The starting design is a 71-residue minibinder that lays three helices and a loop against a PPOX class F420-dependent enzyme from a Gammaproteobacteria bacterium. All structures and outcomes described here are computed predictions, untested by experiment.

Target: MLLPNEKYLSLRTFRKSGAGVDTPVWFASDYNKKLYIFSAGNAGKIKRLRNSSKSEVTRCDFKGGSLGKWLNCQAFLVEDPAEAERAHSLLISKYGWSMLLTDILSKITGRFPRRIYIRVEL

Starting design: DDDEEEELVAILYAIAKILSKKVSKKELQDIVVDIVFPFVSEDGDDGKHSEEKLEKLLDKMDKIIDRIFSD

Predicted complex (target, then binder):
């Protein structure tokens, strides 16, 4: 079971070949069976999710080492701006000023305009 | 991009120097992970590339932290 206050999640997404790719991420729960993650729009996980919403998640350490059982889920790219703002607010609530600093660094490095939020449905 | 990484390292260096006055070396290393992880994770393409990028940046920061604490 994923606890909402776990610090890291490993998100497994799949190549067209069926091979899984694990990416350690921050996540925030909406406490209604949805988790929100953010990513650069050109990241591989985004490309894989455009091809297939099939996903698996588990809690992990910051290097991605699995600390629990993998759970099957579906992950979708957030397209609604209002939902993206809610996802962003949830991440700020969970990670605090660390998320705000990440936003600043993403803006400085040109990543913020291309950020995509991901909705994980458990 | 090398320019983006250099800017990040400069910002992290400034943060590390300020915090070194208040926290232990180990605590600062942990704080730096918290700052670096979401930035690197945002770009992660696959686990190996994310891990390599994260390790390279954390190695640079470990050297900076070592230098600050050996003053």
């Amino acid at each position: 079971m994923l606890l909402p206050n776990e610090k890291y999640l490993s998100l497994r997404t799949f190549r067209k070949s069926g091979a899984g790719v694990d990416t350690p991420v921050w996540f925030a729960s909406d406490y209604n069976k949805k988790l929100y993650i953010f990513s650069a729009g050109n990241a591989g996980k985004i490309k894989r999710l455009r091809n297939s919403s099939k996903s698996e998640v588990t809690r992990c350490d910051f290097k991605g080492g699995s600390l629990g059982k993998w759970l099957n889920c579906q992950a979708f790219l957030v397209e609604d701006p209002a939902e993206a703002e809610r996802a962003h607010s949830l991440l700020i609530s969970k990670y605090g000023w660390s998320m705000l600093l990440t936003d600043i660094l993403s803006k400085i490095t040109g990543r913020f305009p291309r950020r995509i939020y991901i909705r994980v449905e458990l | 991009d090398d320019d983006e990484e250099e800017e990040l390292v400069a910002i992290l260096y400034a943060i590390a120097k300020i915090l070194s006055k208040k926290v232990s070396k180990k605590e600062l290393q942990d704080i730096v992970v918290d700052i670096v992880f979401p930035f690197v994770s945002e770009d992660g393409d696959d686990g190996k590339h994310s891990e390599e990028k994260l390790e390279k940046l954390l190695d640079k920061m470990d050297k900076i932290i070592d230098r600050i604490f050996s003053d």

The binder's first helix rests on the target's helical residues Leu105 and Ile108. Its second runs past the target's Tyr8, Pro24 and Trp26, the following loop approaches the target's Gly44 and Arg111, and the third helix meets the target's Phe62 and Lys63. Each candidate is made from the working design, the best so far, and is compared with it.

The first candidate combines L8E and D34V. Binder Leu8 packs against the target's Leu105, and Asp34 forms a salt bridge with the target's Lys7. The result is a large predicted loss, with no reliable pose. Putting a charge on a hydrophobic contact and removing an ion pair could each be responsible.

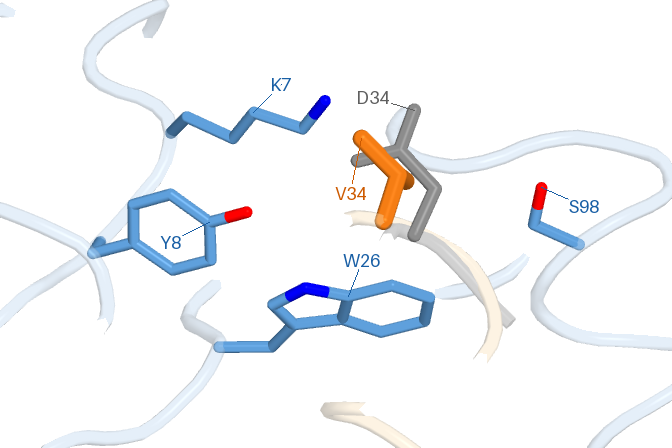
D34V, overlaid on the earlier design's pose near target Lys7, Tyr8, Trp26 and Ser98, with the old side chain gray, the new one orange and target residues blue. The close-ups each come from a single predicted structure, whose polar contacts are dashed; the text follows the consensus of the predictions, so the two can differ.

Next come F37V and D43N. Binder Phe37 lies across the target's Tyr8, Pro24, Val25, Trp26 and Phe62, while Asp43 pairs with the target's Arg111. This candidate is predicted to bind more weakly. Its placement is uncertain, so the cost cannot be divided between the smaller side chain and the missing charge.

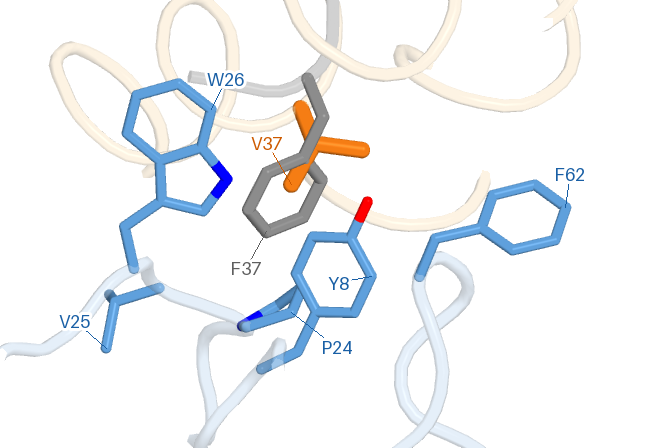
F37V with target Tyr8, Pro24, Val25, Trp26 and Phe62.

V33A and D34Y change binder Val33, which grazes the target's Tyr8 and Phe62, and the aspartate paired with target Lys7. The pair is predicted to be very harmful, and no dependable complex emerges. A bulky, neutral tyrosine may be a poor substitute for a small acid, though the alanine could contribute.

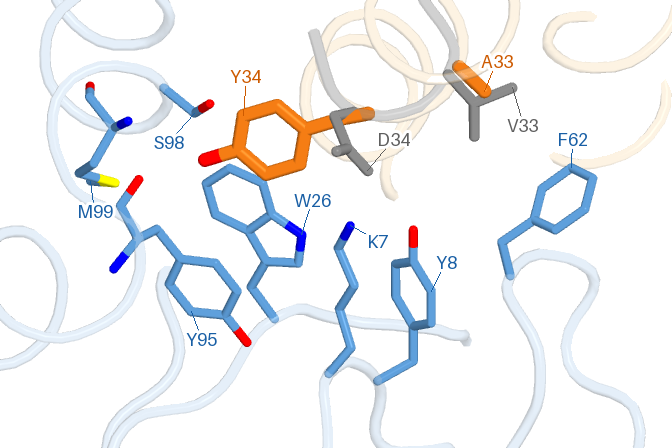
D34Y and V33A, overlaid on the earlier design's pose near target Lys7, Tyr8, Trp26 and Phe62.

D34Q and D43F replace the binder aspartates that pair with the target's Lys7 and Arg111. A predicted loss follows, again without a settled pose. Neither new residue is charged, so the loss of either salt bridge is a plausible cause.

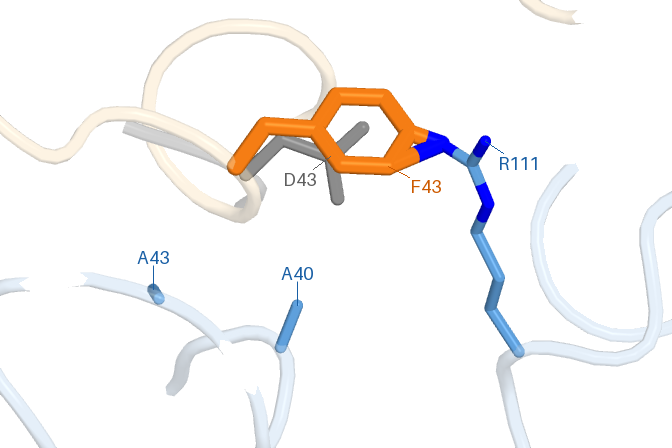
D43F with target Ala40, Ala43 and Arg111.

E4F and F37K alter binder Glu4, another partner of target Arg111, and the phenylalanine lying between target Tyr8 and Phe62. Binding is predicted to be much weaker. The pose is unresolved, but lysine would bring a charge into a largely nonpolar patch just as an ion pair disappears elsewhere.

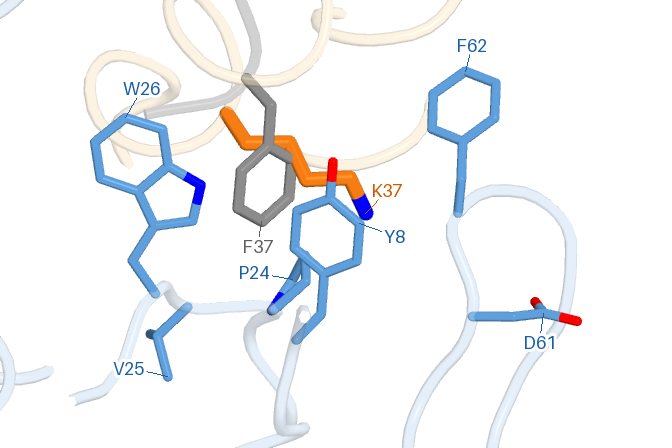
F37K with target Tyr8, Pro24, Trp26 and Phe62.

F37E changes that same phenylalanine, together with S50L at a binder serine that has no lasting target contact. The predicted loss is large, and the binder cannot be placed with confidence. Both charges at position 37 have now accompanied steep losses, suggesting a need for a nonpolar residue, although neither was tried alone.

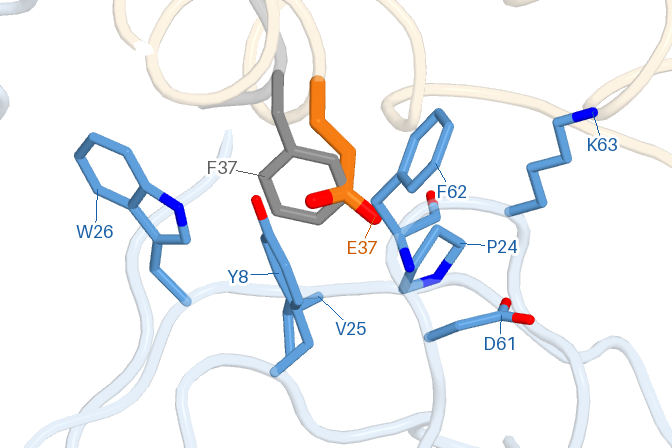
F37E with target Tyr8, Pro24, Trp26 and Phe62.

P38Q is a single edit in the second helix, where the proline packs against the target's Trp26 and Thr102. It is predicted to be helpful and enters the working design. Gln38 retains the Trp26 contact, packs against target Phe38 and hydrogen-bonds to that residue's backbone. Binder Asp34 gains contact with target Trp26, and binder Glu42 pairs with target Arg111. Glutamine probably helps by reaching a backbone partner, and perhaps by restoring the helical amide hydrogen that proline lacks.

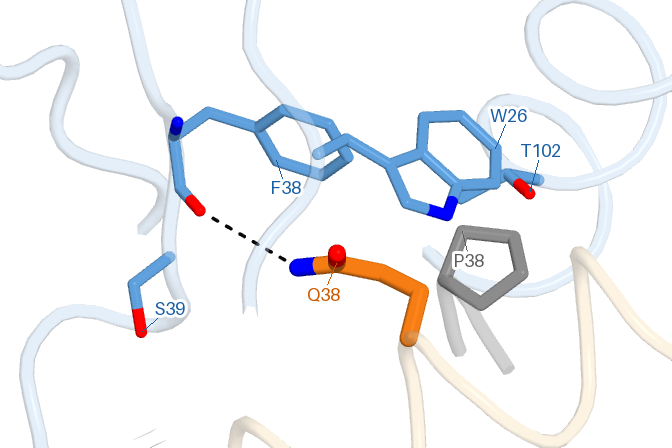
P38Q with target Trp26, Phe38, Ser39 and Thr102.

D34V is now tried alone. In the working design, binder Asp34 pairs with the target's Lys7, hydrogen-bonds to its Tyr8 and Ser98, and makes a backbone hydrogen bond to its Trp26. The edit is predicted to be very harmful, leaving no credible pose. Valine cannot reproduce the carboxylate's interactions, which suggests that this polar network anchors the helix.

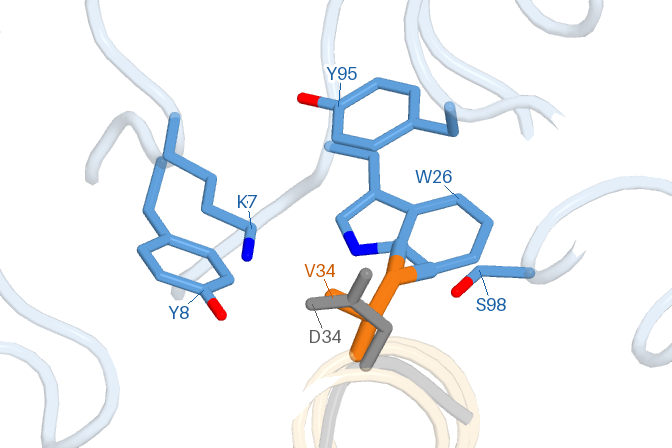
D34V with target Lys7, Tyr8, Trp26 and Ser98.

L19F and E55V act on binder Leu19, which touches target Trp97, and Glu55, which pairs with target Lys63. Together they are predicted to be harmless but no improvement, and are not kept. Phe19 also reaches target Leu101, whereas Val55 has no steady partner and binder Phe39 leaves target Leu105. Gains and losses may cancel, or each may matter little.

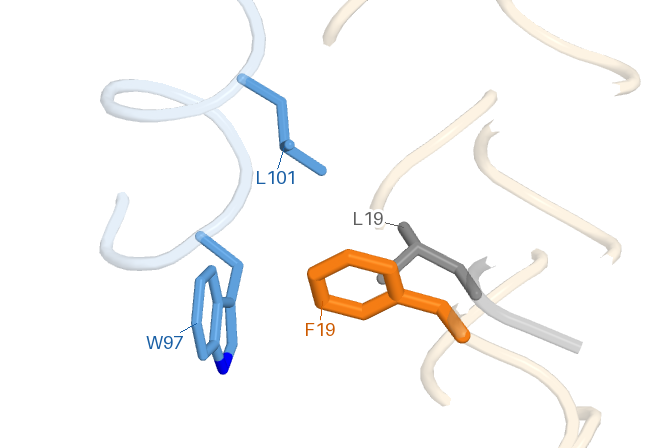
L19F with target Trp97 and Leu101.

L8Y and E51I replace binder residues that pack against the target's Leu105 and Lys63, respectively. Predicted binding is essentially unchanged, so the working design stands. Both new residues keep those partners, which may simply need some hydrocarbon surface to rest against.

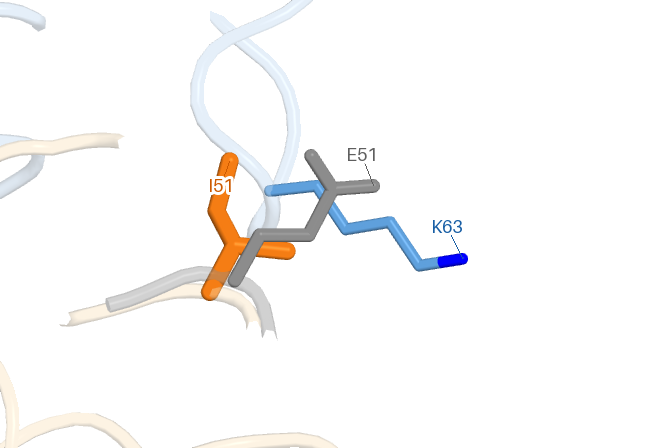
E51I with target Lys63.

F37V returns, this time with L54I. Binder Phe37 covers the patch from target Tyr8 to Phe62, and Leu54 also touches that Phe62. The outcome is a predicted gain, and both edits are carried forward. Val37 keeps the target's Tyr8, Pro24 and Phe62 while releasing Val25 and Trp26, and Ile54 adds target Lys63. In the binder's loop, Asp43 and Asp46 gain backbone hydrogen bonds with target Gly44 and Lys45. Smaller packing may let the binder settle differently, but neither edit is isolated. The earlier loss with F37V may reflect its companion D43N or the proline then at position 38.

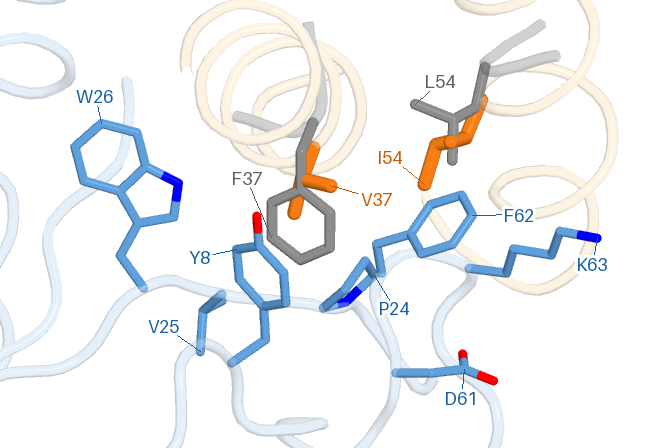
F37V and L54I with target Tyr8, Pro24, Trp26, Phe62 and Lys63.

I11L and E55D are conservative edits at binder Ile11, which rests on target Leu105 and Ile108, and Glu55, which pairs with target Lys63. This candidate is predicted to bind more tightly and becomes the working design. Both residues keep their partners, while contact with target Leu105 passes from binder Leu8 to Ile15 and Ile35. A subtle repacking may be responsible, but the contacts give no clear explanation.

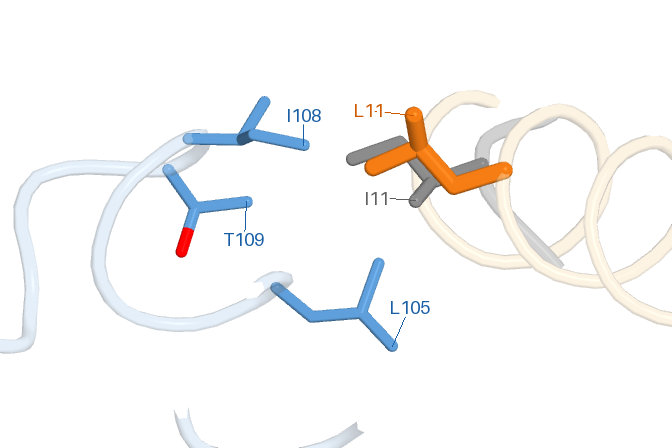
I11L with target Leu105, Ile108 and Thr109.

V33R and D34P change binder Val33, now packed against target Phe62, and the networked aspartate beside it. The combination is predicted to be harmful. Arg33 still touches Phe62, but Pro34 merely packs against target Tyr8 and Trp26, and binder Gln38 loses its hydrogen bond to the target backbone. The missing polar contacts are the likely cause, in keeping with the other replacements of Asp34.

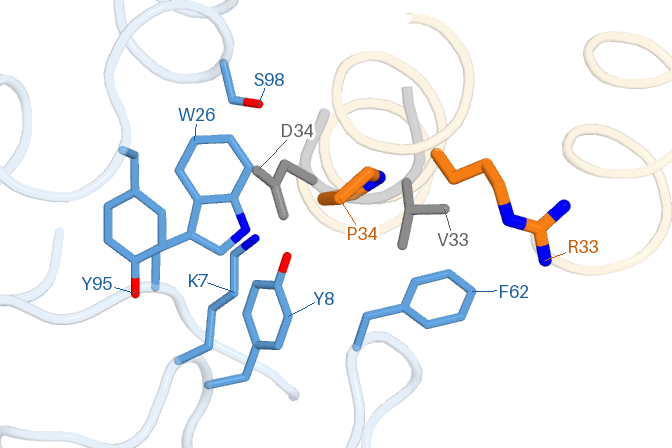
D34P and V33R with target Lys7, Tyr8, Trp26, Phe62 and Ser98.

V33Q edits the same valine against target Phe62 on its own. The prediction is neutral, and the edit is set aside. Gln33 keeps that contact and hydrogen-bonds to target Tyr8, while binder Asp46 loses its hold on target Gly44 and Lys45. The new bond may only offset what the loop gives up.

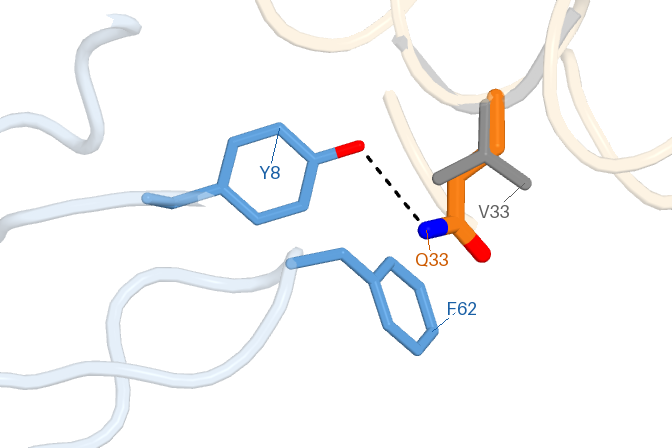
V33Q with target Tyr8 and Phe62.

E42D shortens a binder acid that packs against target Ser39 and Ala40 and pairs with Arg111. It comes with G44T, at a binder glycine that only brushes the target's Asn42 to Gly44. There is no appreciable predicted change, and neither is retained. Asp42 keeps the salt bridge and hydrogen-bonds to target Ser39 and Ala40, while Thr44 bonds to the backbone of target Asn42. These additions may do little more than replace bonds to water.

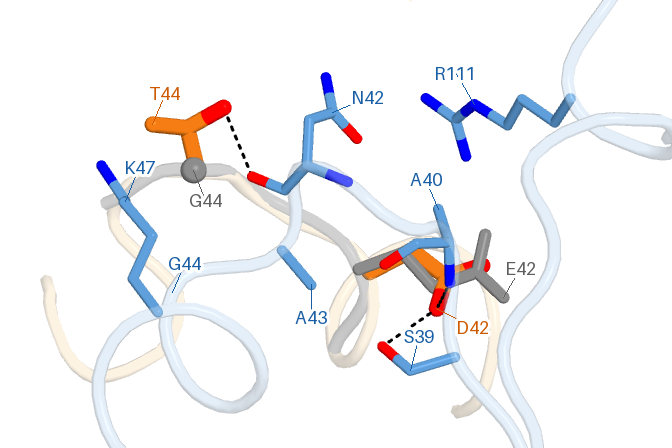
E42D and G44T with target Ser39, Ala40, Asn42 and Arg111.

S41V and D46E involve binder Ser41, whose backbone hydrogen-bonds to target Lys45, and Asp46, which pairs with target Lys45 and Arg48 and packs against Thr23 and Gly44. The candidate is predicted to bind far more weakly. Val41 touches target Thr23 but lacks the hydrogen bond, and Glu46 keeps both salt bridges while shifting to target Val21. Binder Leu11, Phe39 and Glu42 also lose contacts, so extra bulk at either position may be displacing the binder.

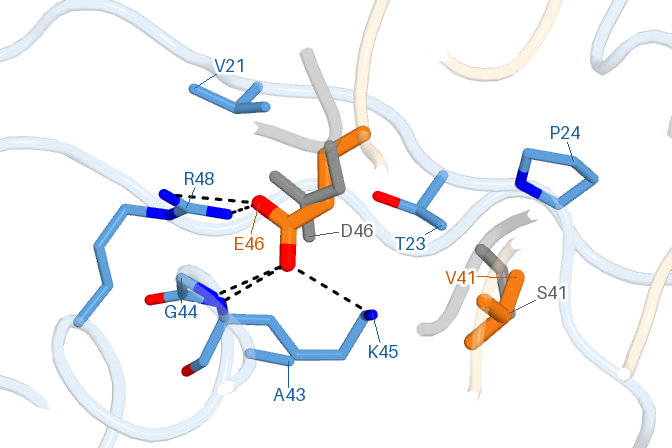
S41V and D46E with target Val21, Thr23, Gly44, Lys45 and Arg48.

I31F enlarges a binder residue in the second helix that packs against target Trp97. This single edit brings a large predicted loss. Phe31 touches target Ser98 instead, binder Ile15 parts from target Leu101, and the loop loses contacts too. The ring is probably too large or rigid for the space that isoleucine fills.

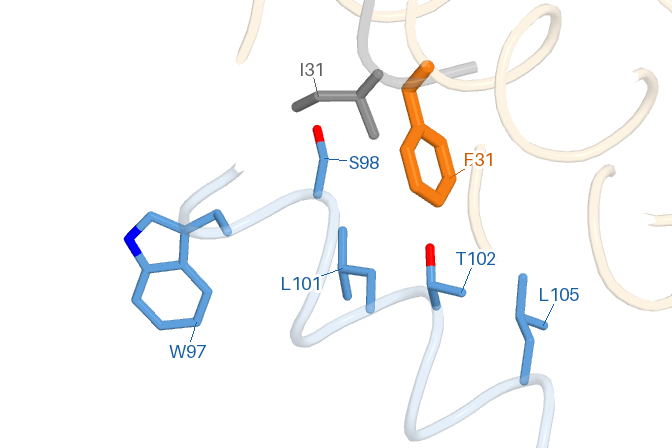
I31F with target Trp97, Ser98, Leu101 and Leu105.

The best design overall carries I11L, F37V, P38Q, L54I and E55D. Its modelled interface is confident, and it is predicted to bind much more tightly than the starting design.

Final design: DDDEEEELVALLYAIAKILSKKVSKKELQDIVVDIVVQFVSEDGDDGKHSEEKIDKLLDKMDKIIDRIFSD

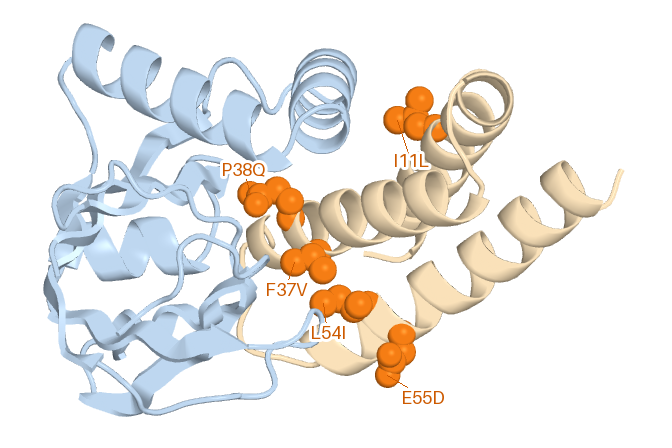
The whole final complex, with the target pale blue, the binder pale orange and the side chains that differ from the start as orange spheres.

For this target, the predictions favor a polar core on the binder's second helix: aspartate at 34, engaging the target's Lys7, Tyr8 and Ser98, and glutamine at 38, reaching the backbone of target Phe38. Around it they favor aliphatic side chains, with binder Leu11, Ile15, Ile31 and Ile35 covering the target's Trp97, Leu101, Leu105 and Ile108, and binder Val37 and Ile54 meeting target Phe62. Acids at binder positions 42, 46 and 55 complement the target's Arg111, Lys45 with Arg48, and Lys63, although the last pairing appears dispensable. Binder positions 8, 19, 33, 44 and 51 tolerate some variation. The predictions argue against replacing Asp34, restoring proline at 38 or putting phenylalanine at 31. On the weaker evidence of paired edits, they also discourage a charge at 37 and added bulk at 41 and 46.